The target is a DUF6310 domain-containing protein from Cystobacterineae.

Target sequence: MNGKNFDALQLATRTLWEVKTDNFDTYSPFLRKQAVENQLPGLLYERELARACGFDFKVGVRSAAHKAALIARDDSLDVVVMDWC

Starting minibinder: GLSKKEIKKLVKKALKAIDNPKEFRKIMKKLFKHTSKLIVKFYKRNGMSKKKAKDFVKYMKKRAIKNPKKASKDFKINILEAILHAVEENSSLH

Modelled complex:
Amino acid sequence: MNGKNFDALQLATRTLWEVKTDNFDTYSPFLRKQAVENQLPGLLYERELARACGFDFKVGVRSAAHKAALIARDDSLDVVVMDWC
Amino acid sequence: GLSKKEIKKLVKKALKAIDNPKEFRKIMKKLFKHTSKLIVKFYKRNGMSKKKAKDFVKYMKKRAIKNPKKASKDFKINILEAILHAVEENSSLH
């Protein structure tokens, strides 16, 4: 995939996944900001790579707070909370 | 190693060089050499697992040193904030 590895591929829906395994609810407010700023550029880049290959792109996270923090920075990201991961 | 004052001075220099990839890379190499472990400790104290903290620092180093052109200004500032907070939290530095 243009030299970038994705965490998962769903062939039936042509979707590539990037999974963030952060235990985000344990992070201090400052660390939540740090984590999101660290993660966002890579997520946006991976989305562009997936789209260039004709795939949809989804981000899996462990908590609603992590989803909300990412969407607050870029509301076009498709972020899914994965409760049973 | 570098003192807290010396690290803060390098952070100021990195901020001044934020739009100069060659100079920013040079300064960031020196900063990470002296602060990587401090940032890992800081992240762990703030709720991150050891493995995740090490992975975050590794990613920050990669973006700041190997590909500074592709790192946004906000991302570079985020790294510098992490360094400053890690240094301030570490009472063993002077």
């Amino acid at each position: 995939m243009n030299g970038k590895n994705f965490d998962a591929l769903q062939l039936a829906t042509r979707t590539l996944w990037e999974v963030k395994t952060d235990n985000f609810d344990t992070y201090s407010p400052f660390l939540r900001k740090q984590a999101v700023e660290n993660q966002l550029p890579g997520l946006l880049y991976e989305r562009e790579l997936a789209r260039a290959c004709g795939f949809d792109f989804k981000v899996g996270v462990r908590s609603a707070a992590h989803k909300a923090a990412l969407i607050a920075r870029d509301d076009s990201l498709d972020v899914v909370v994965m409760d049973w991961c | 190693g570098l003192s807290k004052k010396e690290i803060k001075k390098l952070v100021k220099k990195a901020l001044k060089a934020i739009d100069n990839p060659k100079e920013f890379r040079k300064i960031m190499k020196k900063l990470f050499k002296h602060t990587s472990k401090l940032i890992v400790k800081f992240y762990k104290r703030n709720g991150m697992s050891k493995k995740k903290a090490k992975d975050f620092v590794k990613y920050m180093k990669k973006r700041a040193i190997k590909n500074p052109k592709k790192a946004s200004k906000d991302f570079k500032i985020n790294i510098l904030e992490a360094i400053l907070h890690a240094v301030e939290e570490n009472s063993s530095l002077h």

All structures and binding outcomes here are computed, and none is measured.

Does the binder lose or gain affinity with R to K at position 63 and A to S at position 82? It loses much of its predicted affinity. In the starting design, our first reference, R63 only grazes target P41, and A82 grazes target Q34. The mutant has no reliable bound model, which such marginal contacts do not explain.

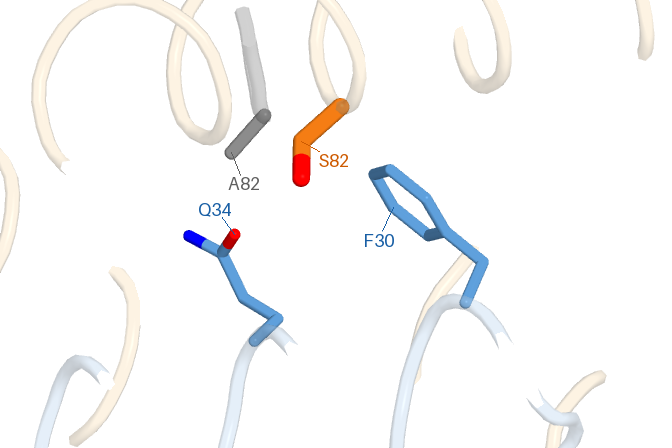
A to S at position 82 near target F30 and Q34, with the old side chain gray, the new one orange and target residues blue. Only one of the repeated predictions is pictured each time, with dashes for its possible hydrogen bonds; the text goes by what most predictions agree on, which may be fewer bonds.

Do G to S at position 47, F to Y at 56 and A to Y at 82 bring about stronger binding? No, predicted binding weakens greatly. In the reference, the backbone of loop residue G47 hydrogen-bonds to target T26, and F56 rests against target A35, N38 and Q39. The mutant cannot be placed with confidence, perhaps because larger side chains crowd the interface.

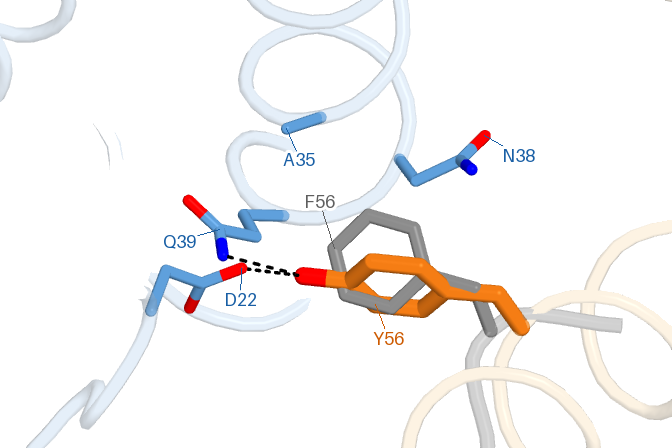
F to Y at position 56, with target A35, N38 and Q39.

Does F to M at position 56 weaken the interaction? No, the modelled interaction tightens, and this mutant becomes the reference. On helix 3, M56 keeps the packing against target A35 and N38 and trades Q39 for Q34. Flexible methionine may fit this largely polar surface better than a rigid ring.

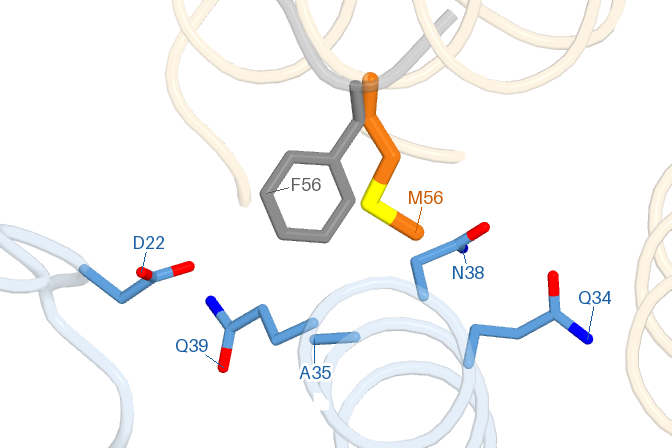
F to M at position 56, with target Q34, A35, N38 and Q39.

Is F to M at position 42, with M to G at 48, a downgrade? Yes, a large predicted one, with no dependable docking. In the reference, F42 on helix 2 meets target F30, while loop residue M48 covers target Y27 and L31. Losing both a ring and a whole side chain probably strips away hydrophobic packing.

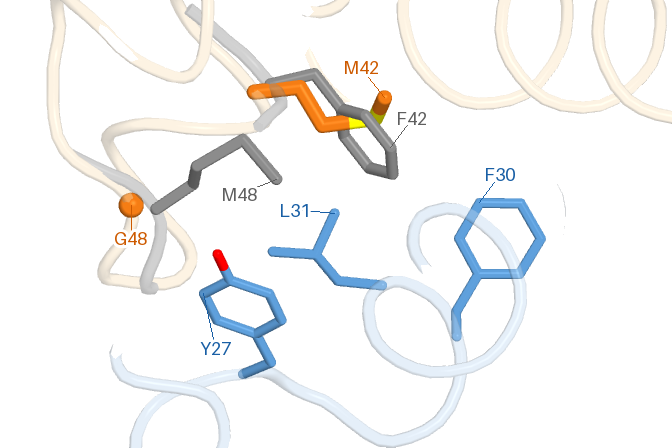
F to M at position 42 and M to G at 48, overlaid on the earlier pose beside target Y27, F30 and L31.

Do N to H at position 46, F to E at 75 and N to S at 78 make a stronger binder or a weaker one? A far weaker one is predicted. In the reference, N46 hydrogen-bonds to target S28, F75 touches target N38, and N78 hydrogen-bonds to target Q34. Without a trustworthy mutant complex, it is unclear which contact suffers.

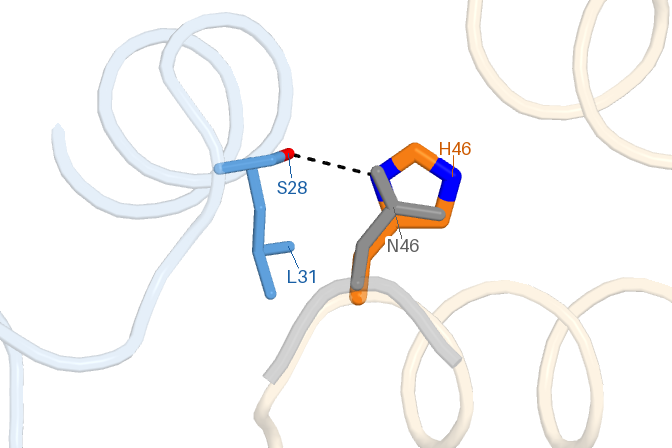
N to H at position 46, with target S28 and L31.

Do M to Y at position 56 and N to E at 78 weaken or strengthen the association? They weaken it sharply in the prediction, leaving its geometry uncertain. Binder N78 lies against target Q34 and E37, so glutamate there might be repelled by E37. Tyrosine also restores a ring where methionine does better than phenylalanine.

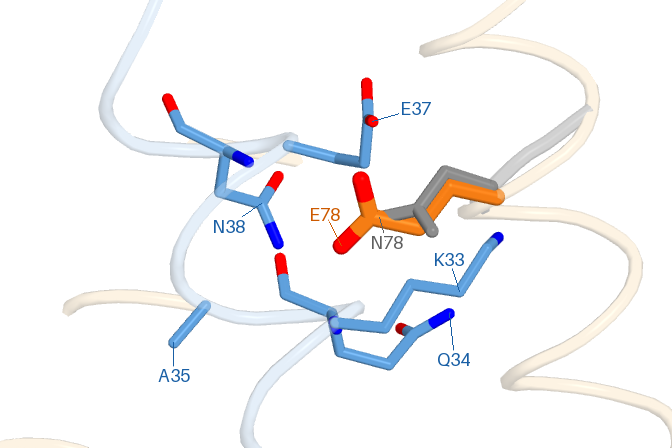
N to E at position 78, overlaid on the earlier pose beside target Q34 and E37.

Is affinity lost or gained with Y to L at position 43, N to Q at 46 and K to Y at 52? Much predicted affinity is lost, and no convincing complex emerges. The mutations may disturb several polar links: the hydrogen bonds from Y43 to target Q34 and from N46 to target S28, and the salt bridge from K52 to target D22.

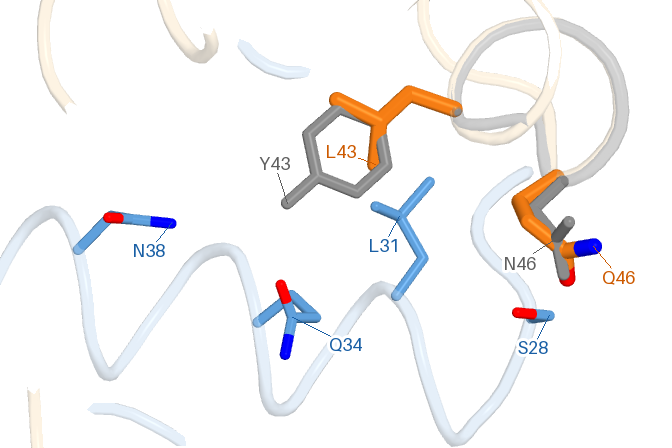
N to Q at position 46 and Y to L at 43, overlaid on the earlier pose beside target S28, L31 and Q34.

Do M to R at position 60, N to S at 78 and H to R at 85 produce stronger binding? Yes, stronger binding is predicted, and all three carry forward. Whereas M60 only brushes target N38, R60 hydrogen-bonds to both Q34 and N38. S78 bonds to target Q34 and E37, and R85 keeps the contact with target F30. The added polar links plausibly help, though no single mutation can be credited.

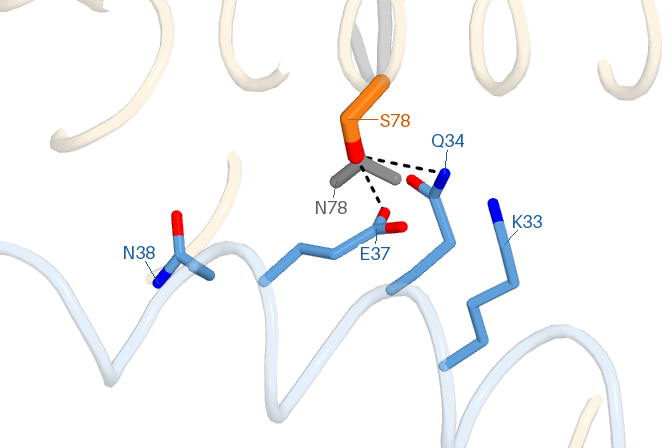
N to S at position 78, with target Q34, E37 and N38.

Do K to Q at position 52 and R to M at 60 weaken the interaction? Yes, the modelled interaction weakens greatly and has no settled arrangement. Neutral glutamine cannot reproduce the salt bridge from K52 to target D22, and methionine cannot replace arginine's hydrogen bonds to target Q34 and N38. Either loss could matter.

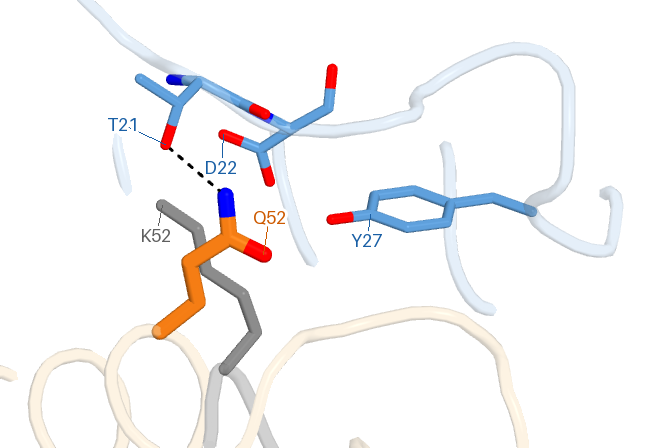
K to Q at position 52, with target T21, D22 and Y27.

Should K to E at position 52 be considered a downgrade? Yes, a predicted downgrade. K52 hydrogen-bonds to target T21 and pairs with D22. E52 instead bonds to target Y27 and the N23 backbone, but brings a negative charge close to D22. Repulsion in place of attraction is the likely cost, and binder S78 also loses its hydrogen bond to target E37.

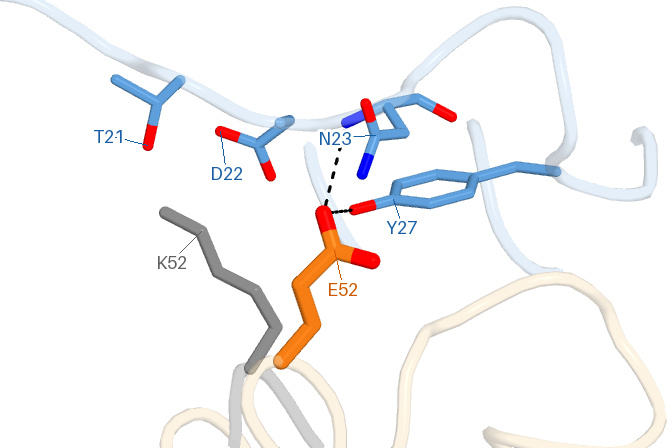
K to E at position 52, with target T21, D22, N23 and Y27.

Is the binder stronger or weaker with G to F at position 47, M to Y at 56 and R to L at 60? It is predicted to be much weaker, with no credible placement. Leucine cannot supply the hydrogen bonds from R60 to target Q34 and N38. The new rings might also strain the loop beside target T26 or crowd target A35.

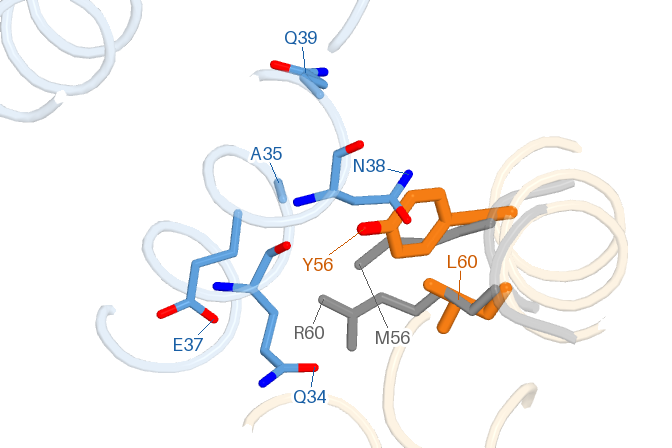
M to Y at position 56 and R to L at 60, overlaid on the earlier pose beside target Q34, A35 and N38.

Do R to Y at position 63, S to N at 78 and A to E at 82 weaken or strengthen the association? They greatly weaken the computed association, and the docking becomes unreliable. In the reference, R63 skims target P41, S78 bonds to target Q34 and E37, and A82 sits near target F30 and Q34. Asparagine is tolerated at 78 in earlier designs, so a charged group near F30 is one suspect, though it is not isolated.

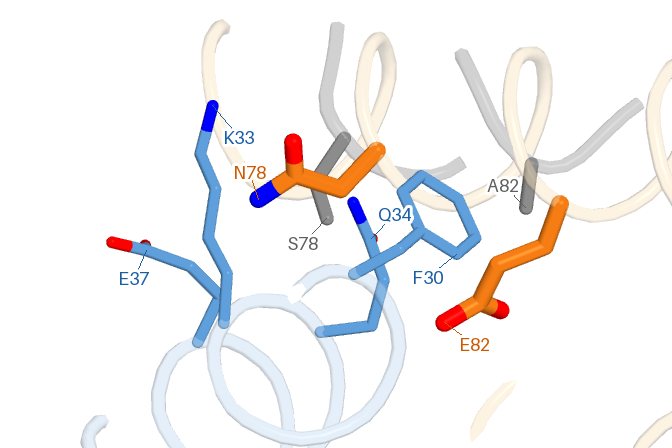
S to N at position 78 and A to E at 82, with target F30, Q34 and E37.

Does the binder lose or gain affinity with M to L at position 48 and E to W at 81? Predicted affinity falls steeply, with no clear binding mode. Branched leucine may fit target Y27 and L31 less well than M48. Tryptophan removes a like charge near target E37, but also forfeits the salt bridge from E81 to target K33.

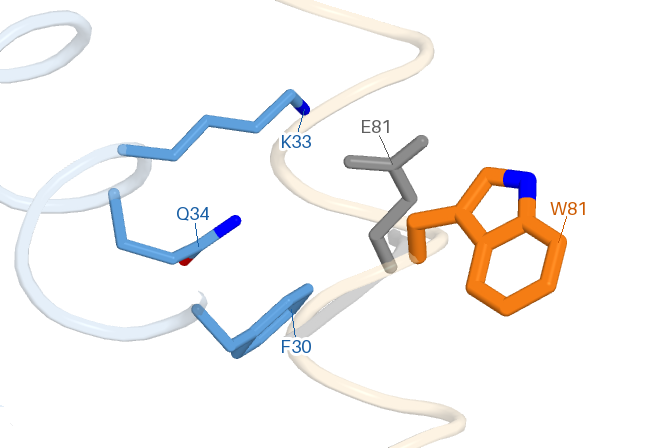
E to W at position 81, overlaid on the earlier pose beside target F30, K33 and Q34.

Do N to H at position 46 and Y to N at 59 bring about stronger binding? Yes, modelled binding strengthens, and this mutant becomes the reference. H46 preserves the hydrogen bonds to target S28 and the packing against L31, while N59 replaces packing against target N38 with a hydrogen bond. Binder R60 and R63 gain salt bridges to target E37, which may offset packing lost elsewhere around N38.

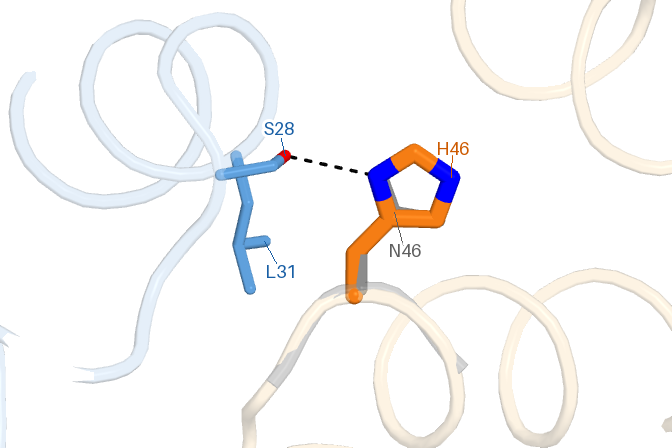
N to H at position 46, with target S28 and L31.

Does R to I at position 85 weaken the interaction? Yes, the predicted interaction is far weaker. Both side chains lie against target F30 from helix 4, so the contacts do not explain the drop. A more hydrophobic residue is not automatically a better partner for an aromatic ring.

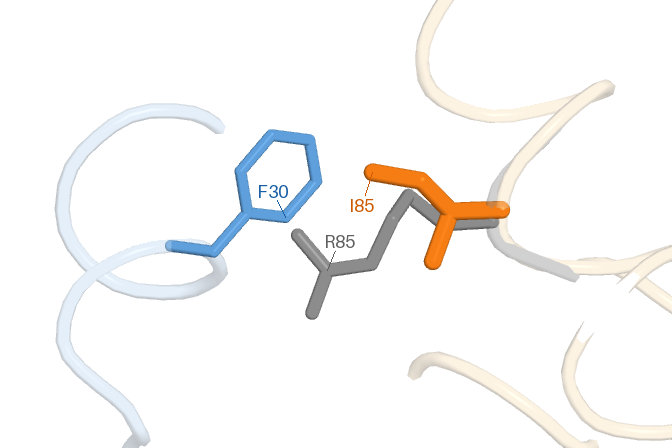
R to I at position 85, with target F30.

Is F to E at position 75, with E to K at 81, a downgrade? No, it is a predicted upgrade, and both mutations are kept. F75 leans on target E37, whereas E75 merely grazes P41. E81 touches target F30, whereas K81 sits near the like-charged target K33. Neither change looks helpful, and the arginine salt bridges to target E37 disappear. However, S78 regains its hydrogen bond to target E37 and R60 its packing against target N38, so the benefit may be indirect.

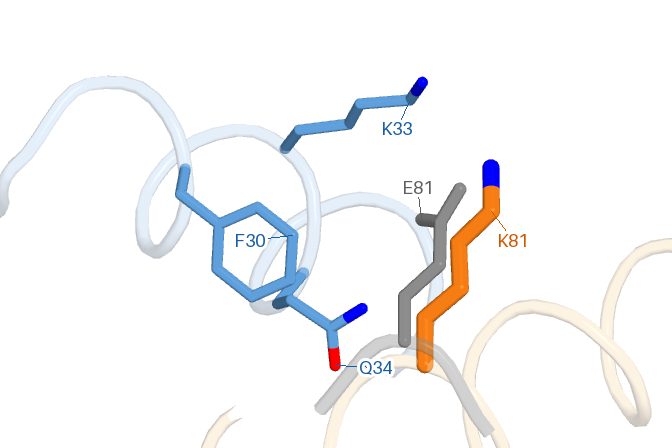
E to K at position 81, with target F30, K33 and Q34.

This last mutant is the best overall, predicted to bind far better than the start: GLSKKEIKKLVKKALKAIDNPKEFRKIMKKLFKHTSKLIVKFYKRHGMSKKKAKDMVKNRKKRAIKNPKKASKDEKISILKAILRAVEENSSLH

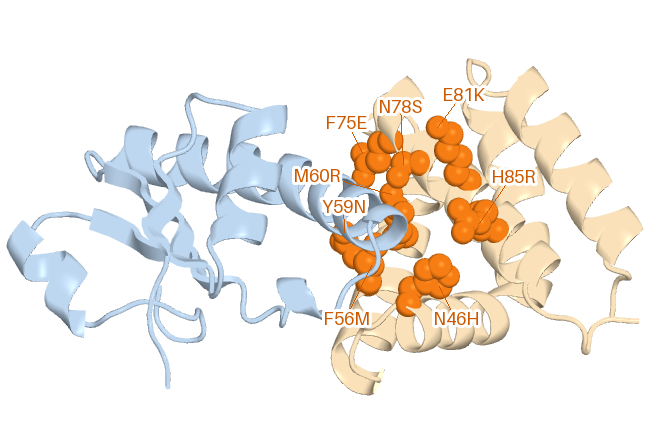
The final complex, with the target pale blue, the binder pale orange and side chains that differ from the start as orange spheres.

The predictions favor a binder that covers target Y27, F30 and L31 with aromatic or hydrophobic side chains at 42, 43 and 48, and with arginine rather than isoleucine at 85. Nearby, binder H46 or N46 and the G47 backbone supply hydrogen bonds to target S28 and T26. Around target Q34, E37 and N38, the favored combination is flexible M56 with polar N59, R60 and S78. Position 52 prefers lysine to glutamate beside target T21 and D22.

The predictions argue against stripping the hydrophobic cover or making position 60 nonpolar again, and every mutant with tyrosine at 56 fares badly. Those warnings rest on combined mutations, so they are tentative: H46, E75 and S78 fail together in one mutant, yet all appear in the final design.